Mutational analysis of a minibinder against ribosomal protein bS20

The target is the bacterial small ribosomal subunit protein bS20.

Target sequence: MPHTRSAKKRMRKSREARLRNRSAKSAMKTAIKKVLAASSPEEAMEALRRATSVIDRTAKKGIIHKNTAARYKSRLARIVQNVARA

Starting binder sequence: SLAERRRRIRRRYRRDVAAIRRRARRKLRRLRRSGGATQADYFAVEFLGDRASGEAYDAKEDALDALD

The two are predicted to dock like this:
Amino acid sequence: MPHTRSAKKRMRKSREARLRNRSAKSAMKTAIKKVLAASSPEEAMEALRRATSVIDRTAKKGIIHKNTAARYKSRLARIVQNVARA
Amino acid sequence: SLAERRRRIRRRYRRDVAAIRRRARRKLRRLRRSGGATQADYFAVEFLGDRASGEAYDAKEDALDALD
């Protein structure tokens, strides 16, 4: 139960961060879906470049853990490599 | 009481996350059985499950905030 000014400030900051994070997460989802939906090597590589940028920014803001960001980038890069090789 | 309401909200959250995880596991099993699933198919299931869990967490926090 938050009774101190420090605890109340932390709750308000957490709520505000949660609202801001929803927009960033939505942008990341959209960018990732474009990689998954790409049908040509050229389209996939461009979508990967954009998704990598969005994922990196999201991680820099602390919205996702750096390990999560690395895993997403690694898996997406592998997916794109398979599209290029097919 | 407020304490009871908070416990109910947190219990619902845990139930929701468990259900999301079960659904993701079922989708992964179906993909494995299909024989034609790609790495993109597996990633999509896992990513969307992660998103749903995050949304459940945000909903739990919103509900707790509304009690204050």

All structures and outcomes described here come from computational prediction, and none from measurement.

The first variant, A40E+A44G, alters two alanines in the binder's second helix: A40 rests on target I79, and A44 grazes target L36. Per the model, the pair probably lowers affinity sharply, and the starting design remains the parent sequence. No reliable binding mode emerges. A charge beside a hydrophobic residue and a helix-weakening glycine are both plausible causes.

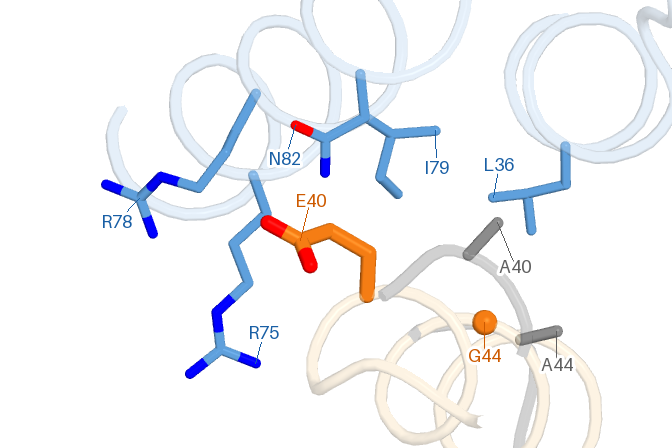
A40E+A44G near target L36, R75, R78, I79 and N82, with old side chains in gray, new ones in orange and target residues in blue. Each close-up shows one of several predicted models, with close polar atoms joined by dashes; only those that persist from model to model count as bonds in the text.

Q39D+F47Y changes Q39, which lies against target R78, and F47, which sits on target K29, I32 and Y72. In this prediction, the mutations render the binder stickier toward the target, and both enter the parent sequence. D39 hydrogen bonds to target N82, while Y47 keeps the ring's packing and adds a hydrogen bond to the backbone of target K29. Binder D58 also gains a salt bridge to target K25. The benefit may come from adding polar contacts while preserving aromatic packing, but neither mutation is isolated.

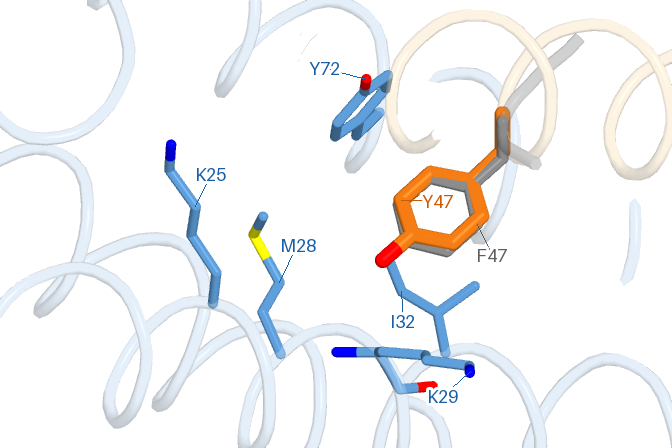
F47Y with target K25, M28, K29, I32 and Y72.

E46M+D65S replaces E46, salt-bridged to target R75, and D65, which pairs with target R18 and touches target M11. Relative to the parent sequence, predicted binding deteriorates, and neither mutation is kept. M46 lies against target R71, Y72 and R75, whereas S65 hardly reaches the target. Methionine packing apparently does not make up for the lost charge pairs on this basic surface.

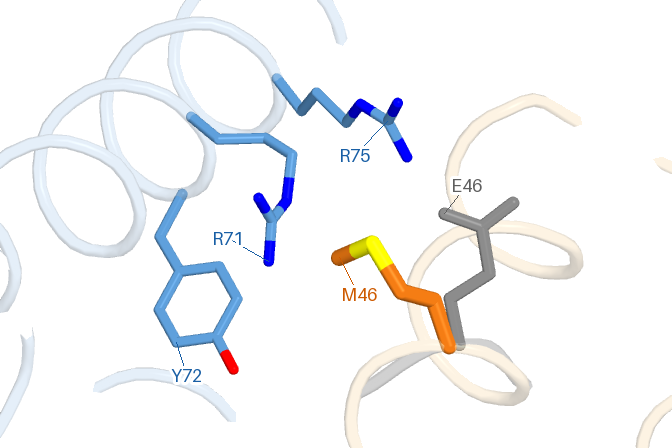
E46M with target R71, Y72 and R75.

F43M+Y47I exchanges two aromatic residues. F43 nestles among target L36, Y72, R75, L76 and I79, and Y47 contacts target K29, I32 and Y72. According to the model, affinity probably falls steeply, so the parent sequence stands. The binder cannot be placed with confidence, which suggests that hydrophobicity alone does not substitute for the shape of one or both rings.

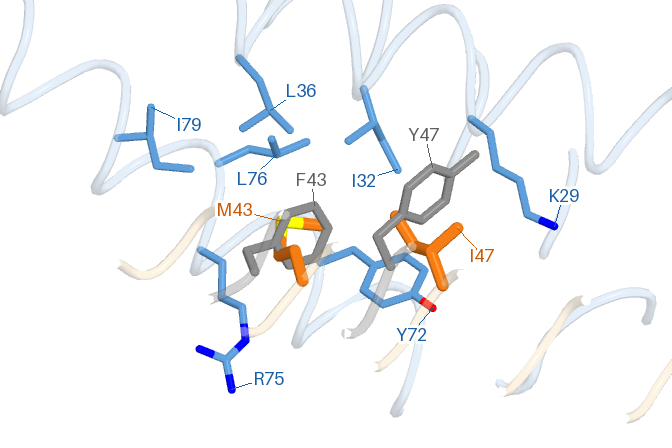
F43M+Y47I with target K29, I32, L36, Y72, R75, L76 and I79.

F43Q+Y47R puts polar side chains at the same two positions, whose rings both touch target Y72. As modelled, this makes the binder far less sticky, and the variant is dropped. There is no dependable complex to inspect. Glutamine and arginine would likely cover the hydrophobic patch poorly, and arginine also brings positive charge toward target K29.

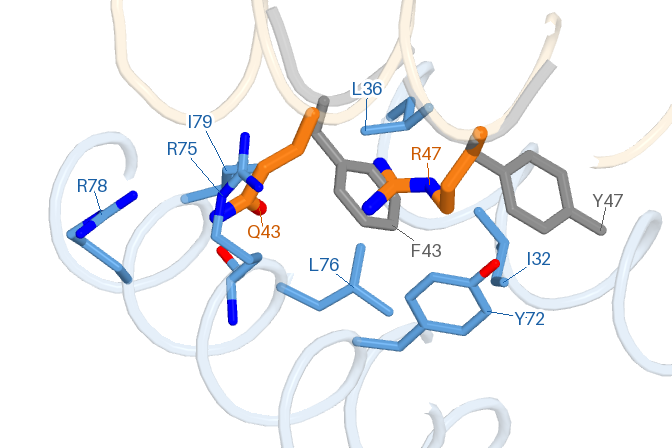
F43Q+Y47R laid onto the parent pose, with target I32, L36, Y72, R75, L76, R78 and I79.

F43Q+R51N again replaces the ring lying on target L76 and I79. It also changes R51, which hydrogen bonds to the backbone of target K25 and lies against the like-charged target K29. Computed binding deteriorates greatly, leaving the parent sequence in place. The binding mode is again uncertain. Loss of F43 is the feature shared with the two preceding variants, although R51N may contribute.

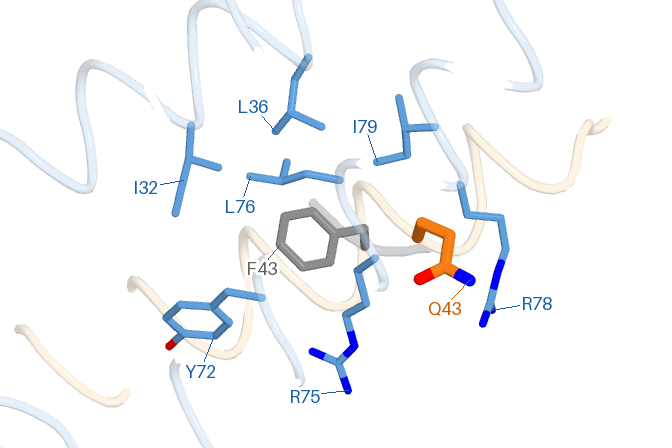
F43Q with target I32, L36, Y72, R75, L76, R78 and I79.

A40L+Y47S enlarges the alanine facing target I79 and shrinks the tyrosine spanning target K29, I32 and Y72. Per the model, the combination probably lowers affinity by a wide margin, and it is not retained. No convincing pose is found. Serine is presumably too short to cover the tyrosine's site, and leucine may crowd a close approach between the proteins.

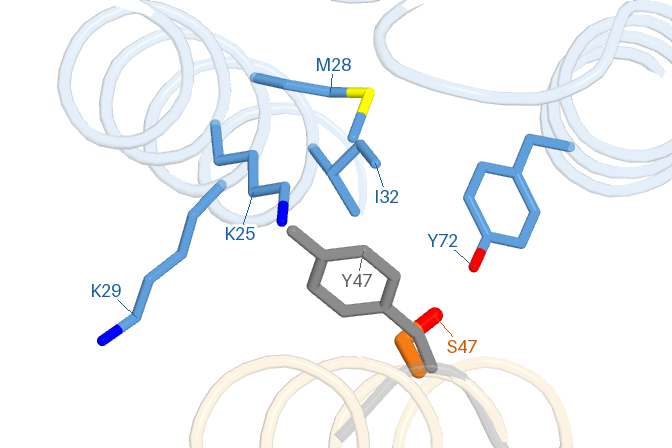
Y47S laid onto the parent pose, with target K25, M28, K29, I32 and Y72.

A44N+R51Y changes A44, in marginal contact with target L36, and R51, which reaches the backbone of target K25 and the side of target K29. The prediction is a stickier binder, and this variant becomes the parent sequence. N44 now rests on target L36 and Y51 lies along target K25 and K29, although binder D39 loses its hydrogen bond to target N82. Tyrosine can pack against the hydrocarbon portion of lysines without the repulsion an arginine meets, which is one likely benefit. The closer contact at position 44 is another.

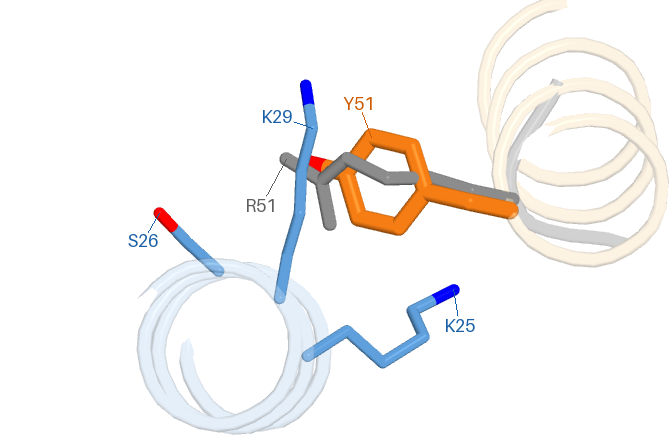
R51Y with target K25, S26 and K29.

Y42F+E61L alters Y42, which only brushes target R75, and E61, which leans on target R18. Relative to the parent sequence, predicted binding is about unchanged, and the mutations are not adopted. F42 and L61 make much the same contacts as their predecessors. Neither the hydroxyl nor this particular carboxylate appears to contribute much in this background.

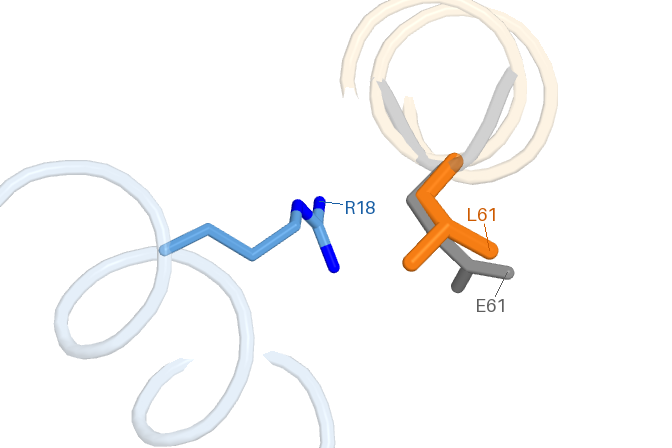
E61L with target R18.

D39G+Y51R removes D39, now salt-bridged to target R78, and returns arginine to the position where tyrosine lies along target K25 and K29. The model indicates a probable large drop in affinity, so the parent sequence is kept. G39 merely grazes target I79, and R51 again sits against the positive charge of target K29. Renewed repulsion, the lost salt bridge and glycine's flexibility could each play a part.

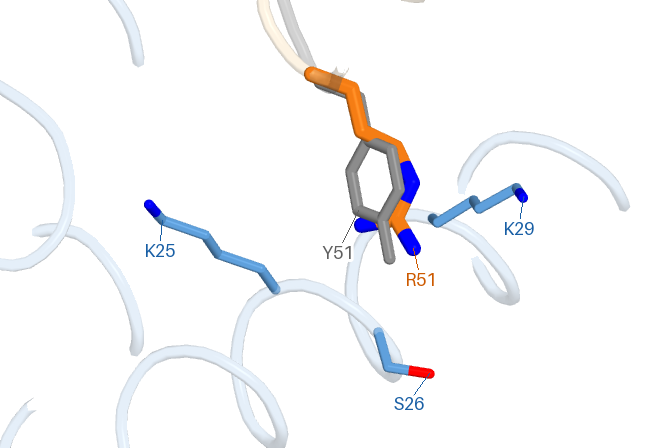
Y51R with target K25, S26 and K29.

F43D+Y47F places an acid where F43 meets target L36, Y72, R75, L76 and I79, and removes the hydroxyl from Y47, which bonds to the backbone of target K29. In the computed comparison the binder is far less sticky, and the variant is set aside. The pose shifts: D43 touches only target I79, while F47 moves onto target I32, L36, Y72, R75 and L76, largely the former F43 site. Binder D50 trades its hydrogen bond to target Y72 for contacts with target R71 and R75, binder Y51 reaches target Y72, and binder A40 and N44 lose their packing. The rearrangement suggests that this patch favors an aromatic ring enough to pull the helix out of register.

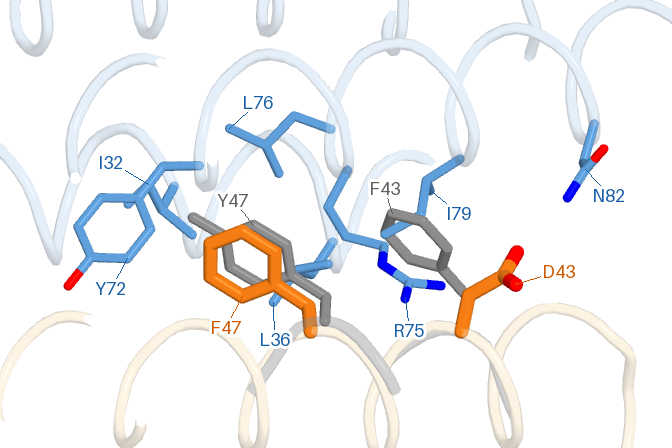
F43D+Y47F with the parent binder laid onto the variant's pose, showing target I32, L36, Y72, R75, L76, I79 and N82.

E46V+E55M replaces the glutamate paired with target R75 and another that scarcely reaches target R22. Modelled binding weakens relative to the parent sequence, which is retained. M55 settles against target R22, but V46 has no stable contact, and binder D58 loses its salt bridge to target K25. As with E46M+D65S, new nonpolar contact seems not to repay lost charge pairing, though E46 is never changed alone.

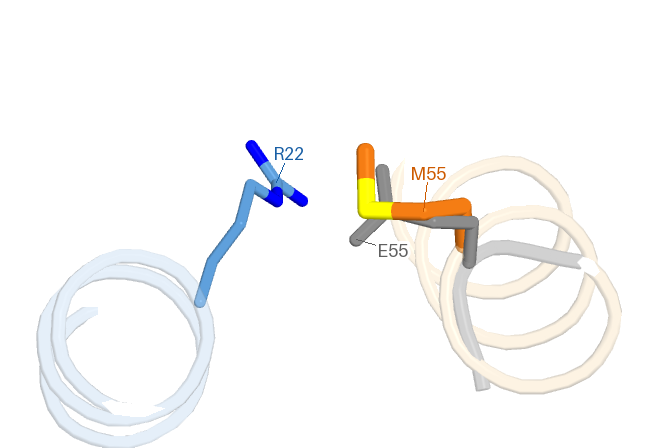
E55M with target R22.

F43D+D58I changes the phenylalanine on the target's hydrophobic patch together with D58, which touches target R18 and forms salt bridges with target R22 and K25. Per the model, affinity probably declines severely, and neither mutation is carried forward. No well-defined complex results. Burying aspartate against nonpolar residues is a likely cost, consistent with the other F43D variant, and the effect of D58I cannot be separated from it.

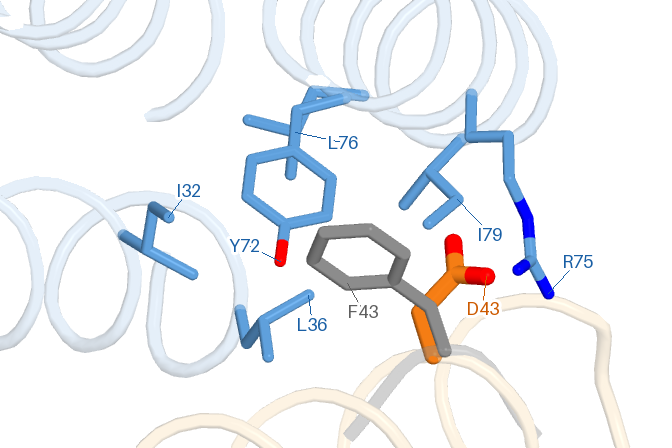
F43D laid onto the parent pose, with target I32, L36, Y72, R75, L76 and I79.

D50E+D58F lengthens the acid that hydrogen bonds to target Y72 and puts a ring in place of the aspartate among target R18, R22 and K25. In this prediction the binder becomes stickier, and both mutations join the parent sequence. E50 keeps the hydrogen bond and adds a salt bridge to target R71. F58 gives up the aspartate's charge pairs but lies across target R18, N21, R22 and K25, and binder D65 gains a salt bridge to target R15. Glutamate's extra reach may help, as may a broad ring on the long stems of the basic side chains.

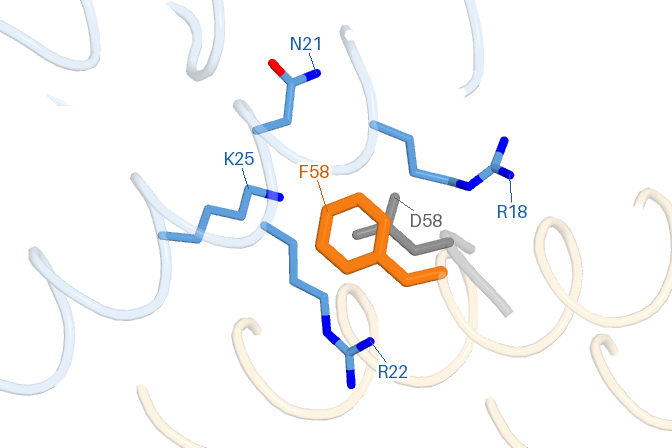
D58F with target R18, N21, R22 and K25.

F43Y+D68E adds a hydroxyl to the ring seated among target L36, Y72, R75, L76 and I79, and extends D68, a terminal loop residue with no lasting target contact. Relative to the parent sequence, predicted binding deteriorates sharply, and the variant is discarded. The binder's placement becomes unreliable. Because D68 lies outside the interface, F43Y is the likelier cause, perhaps because the site offers neither room nor a partner for a hydroxyl.

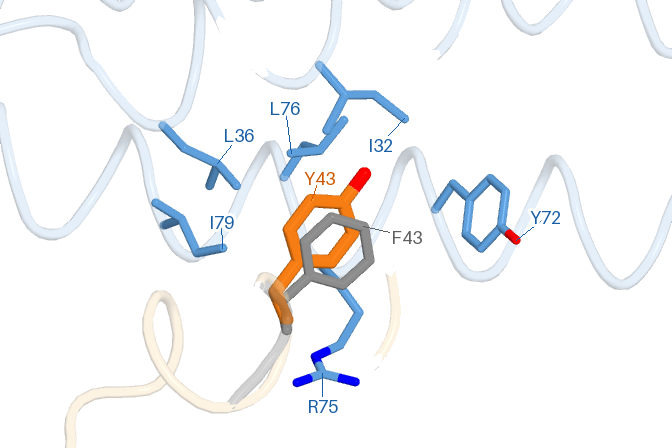
F43Y laid onto the parent pose, with target I32, L36, Y72, R75, L76 and I79.

A40M+F58Q changes the alanine against target I79 and the phenylalanine across target R18, N21, R22 and K25. By the model's estimate, this probably reduces affinity greatly, so the parent sequence holds. Without a trustworthy pose, contacts cannot explain the result. All variants that enlarge A40 fare much worse, hinting at limited space, but each carries a second mutation, here the loss of a ring.

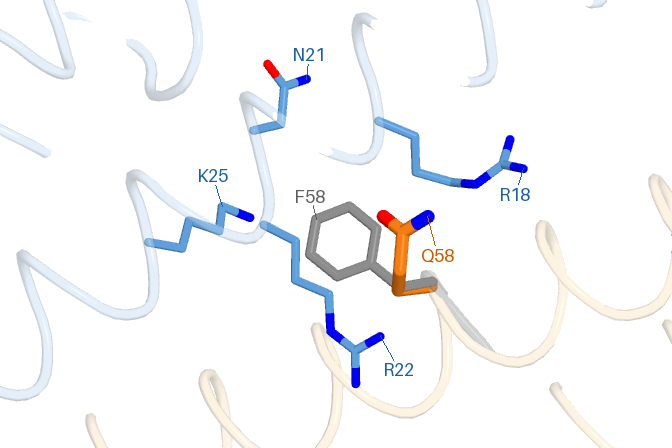
F58Q laid onto the parent pose, with target R18, N21, R22 and K25.

Y47V+E50K shortens the tyrosine on target K29, I32 and Y72 and reverses the charge of the glutamate that engages target R71 and Y72. As modelled, the pair leaves the binder much less sticky, and the parent sequence is unchanged. No credible arrangement of the complex is obtained. Valine probably covers too little surface, and lysine would face repulsion from target R71.

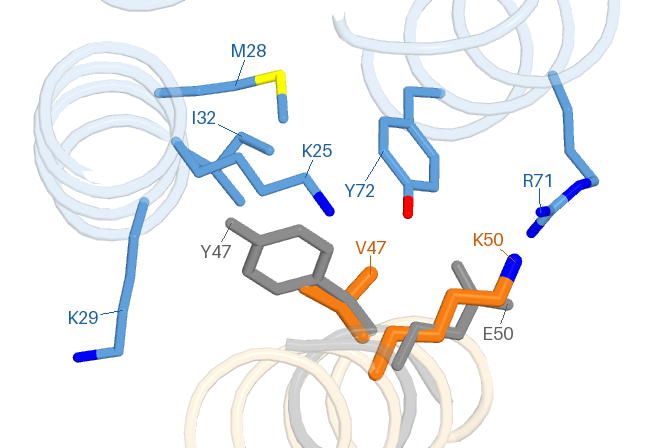
Y47V+E50K laid onto the parent pose, with target K25, M28, K29, I32, R71 and Y72.

The best design overall carries Q39D+A44N+F47Y+D50E+R51Y+D58F. It is predicted to bind far better than the starting design, with a confidently modelled interface.

Final binder sequence: SLAERRRRIRRRYRRDVAAIRRRARRKLRRLRRSGGATDADYFNVEYLGEYASGEAYFAKEDALDALD

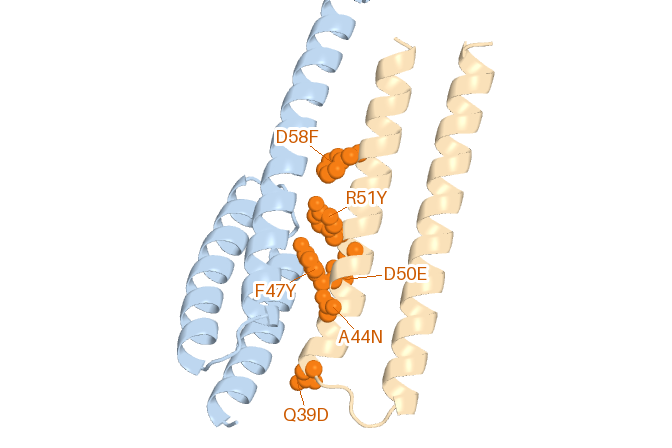
The whole final complex, with the target in pale blue, the binder in pale orange and side chains that differ from the start as orange spheres.

The predictions favor a binder that presents a row of aromatic residues along one helix. Position 43 calls for phenylalanine on the patch formed by target L36, Y72, R75, L76 and I79, since every variant replacing it, even with tyrosine, fares far worse. Tyrosine at 47 combines packing with a hydrogen bond to the target backbone, while tyrosine at 51 and phenylalanine at 58 lie along the target's long basic side chains. Compact residues, alanine at 40 and asparagine at 44, suit the approaches to target I79 and L36.

Around these rings, the predictions favor acids that reach the target's arginines: binder E46 to target R75, E50 to target R71, and E55, E61, D62 and D65 to the cluster of target R15, R18 and R22. They disfavor non-aromatic residues at 43 or 47, bulk at 40, positive charge at 50 or 51, glycine within the binding helix, and nonpolar replacements for E46. Because all mutations come in pairs, these preferences are inferences from the pattern across variants, and they are best supported at positions 43 and 47.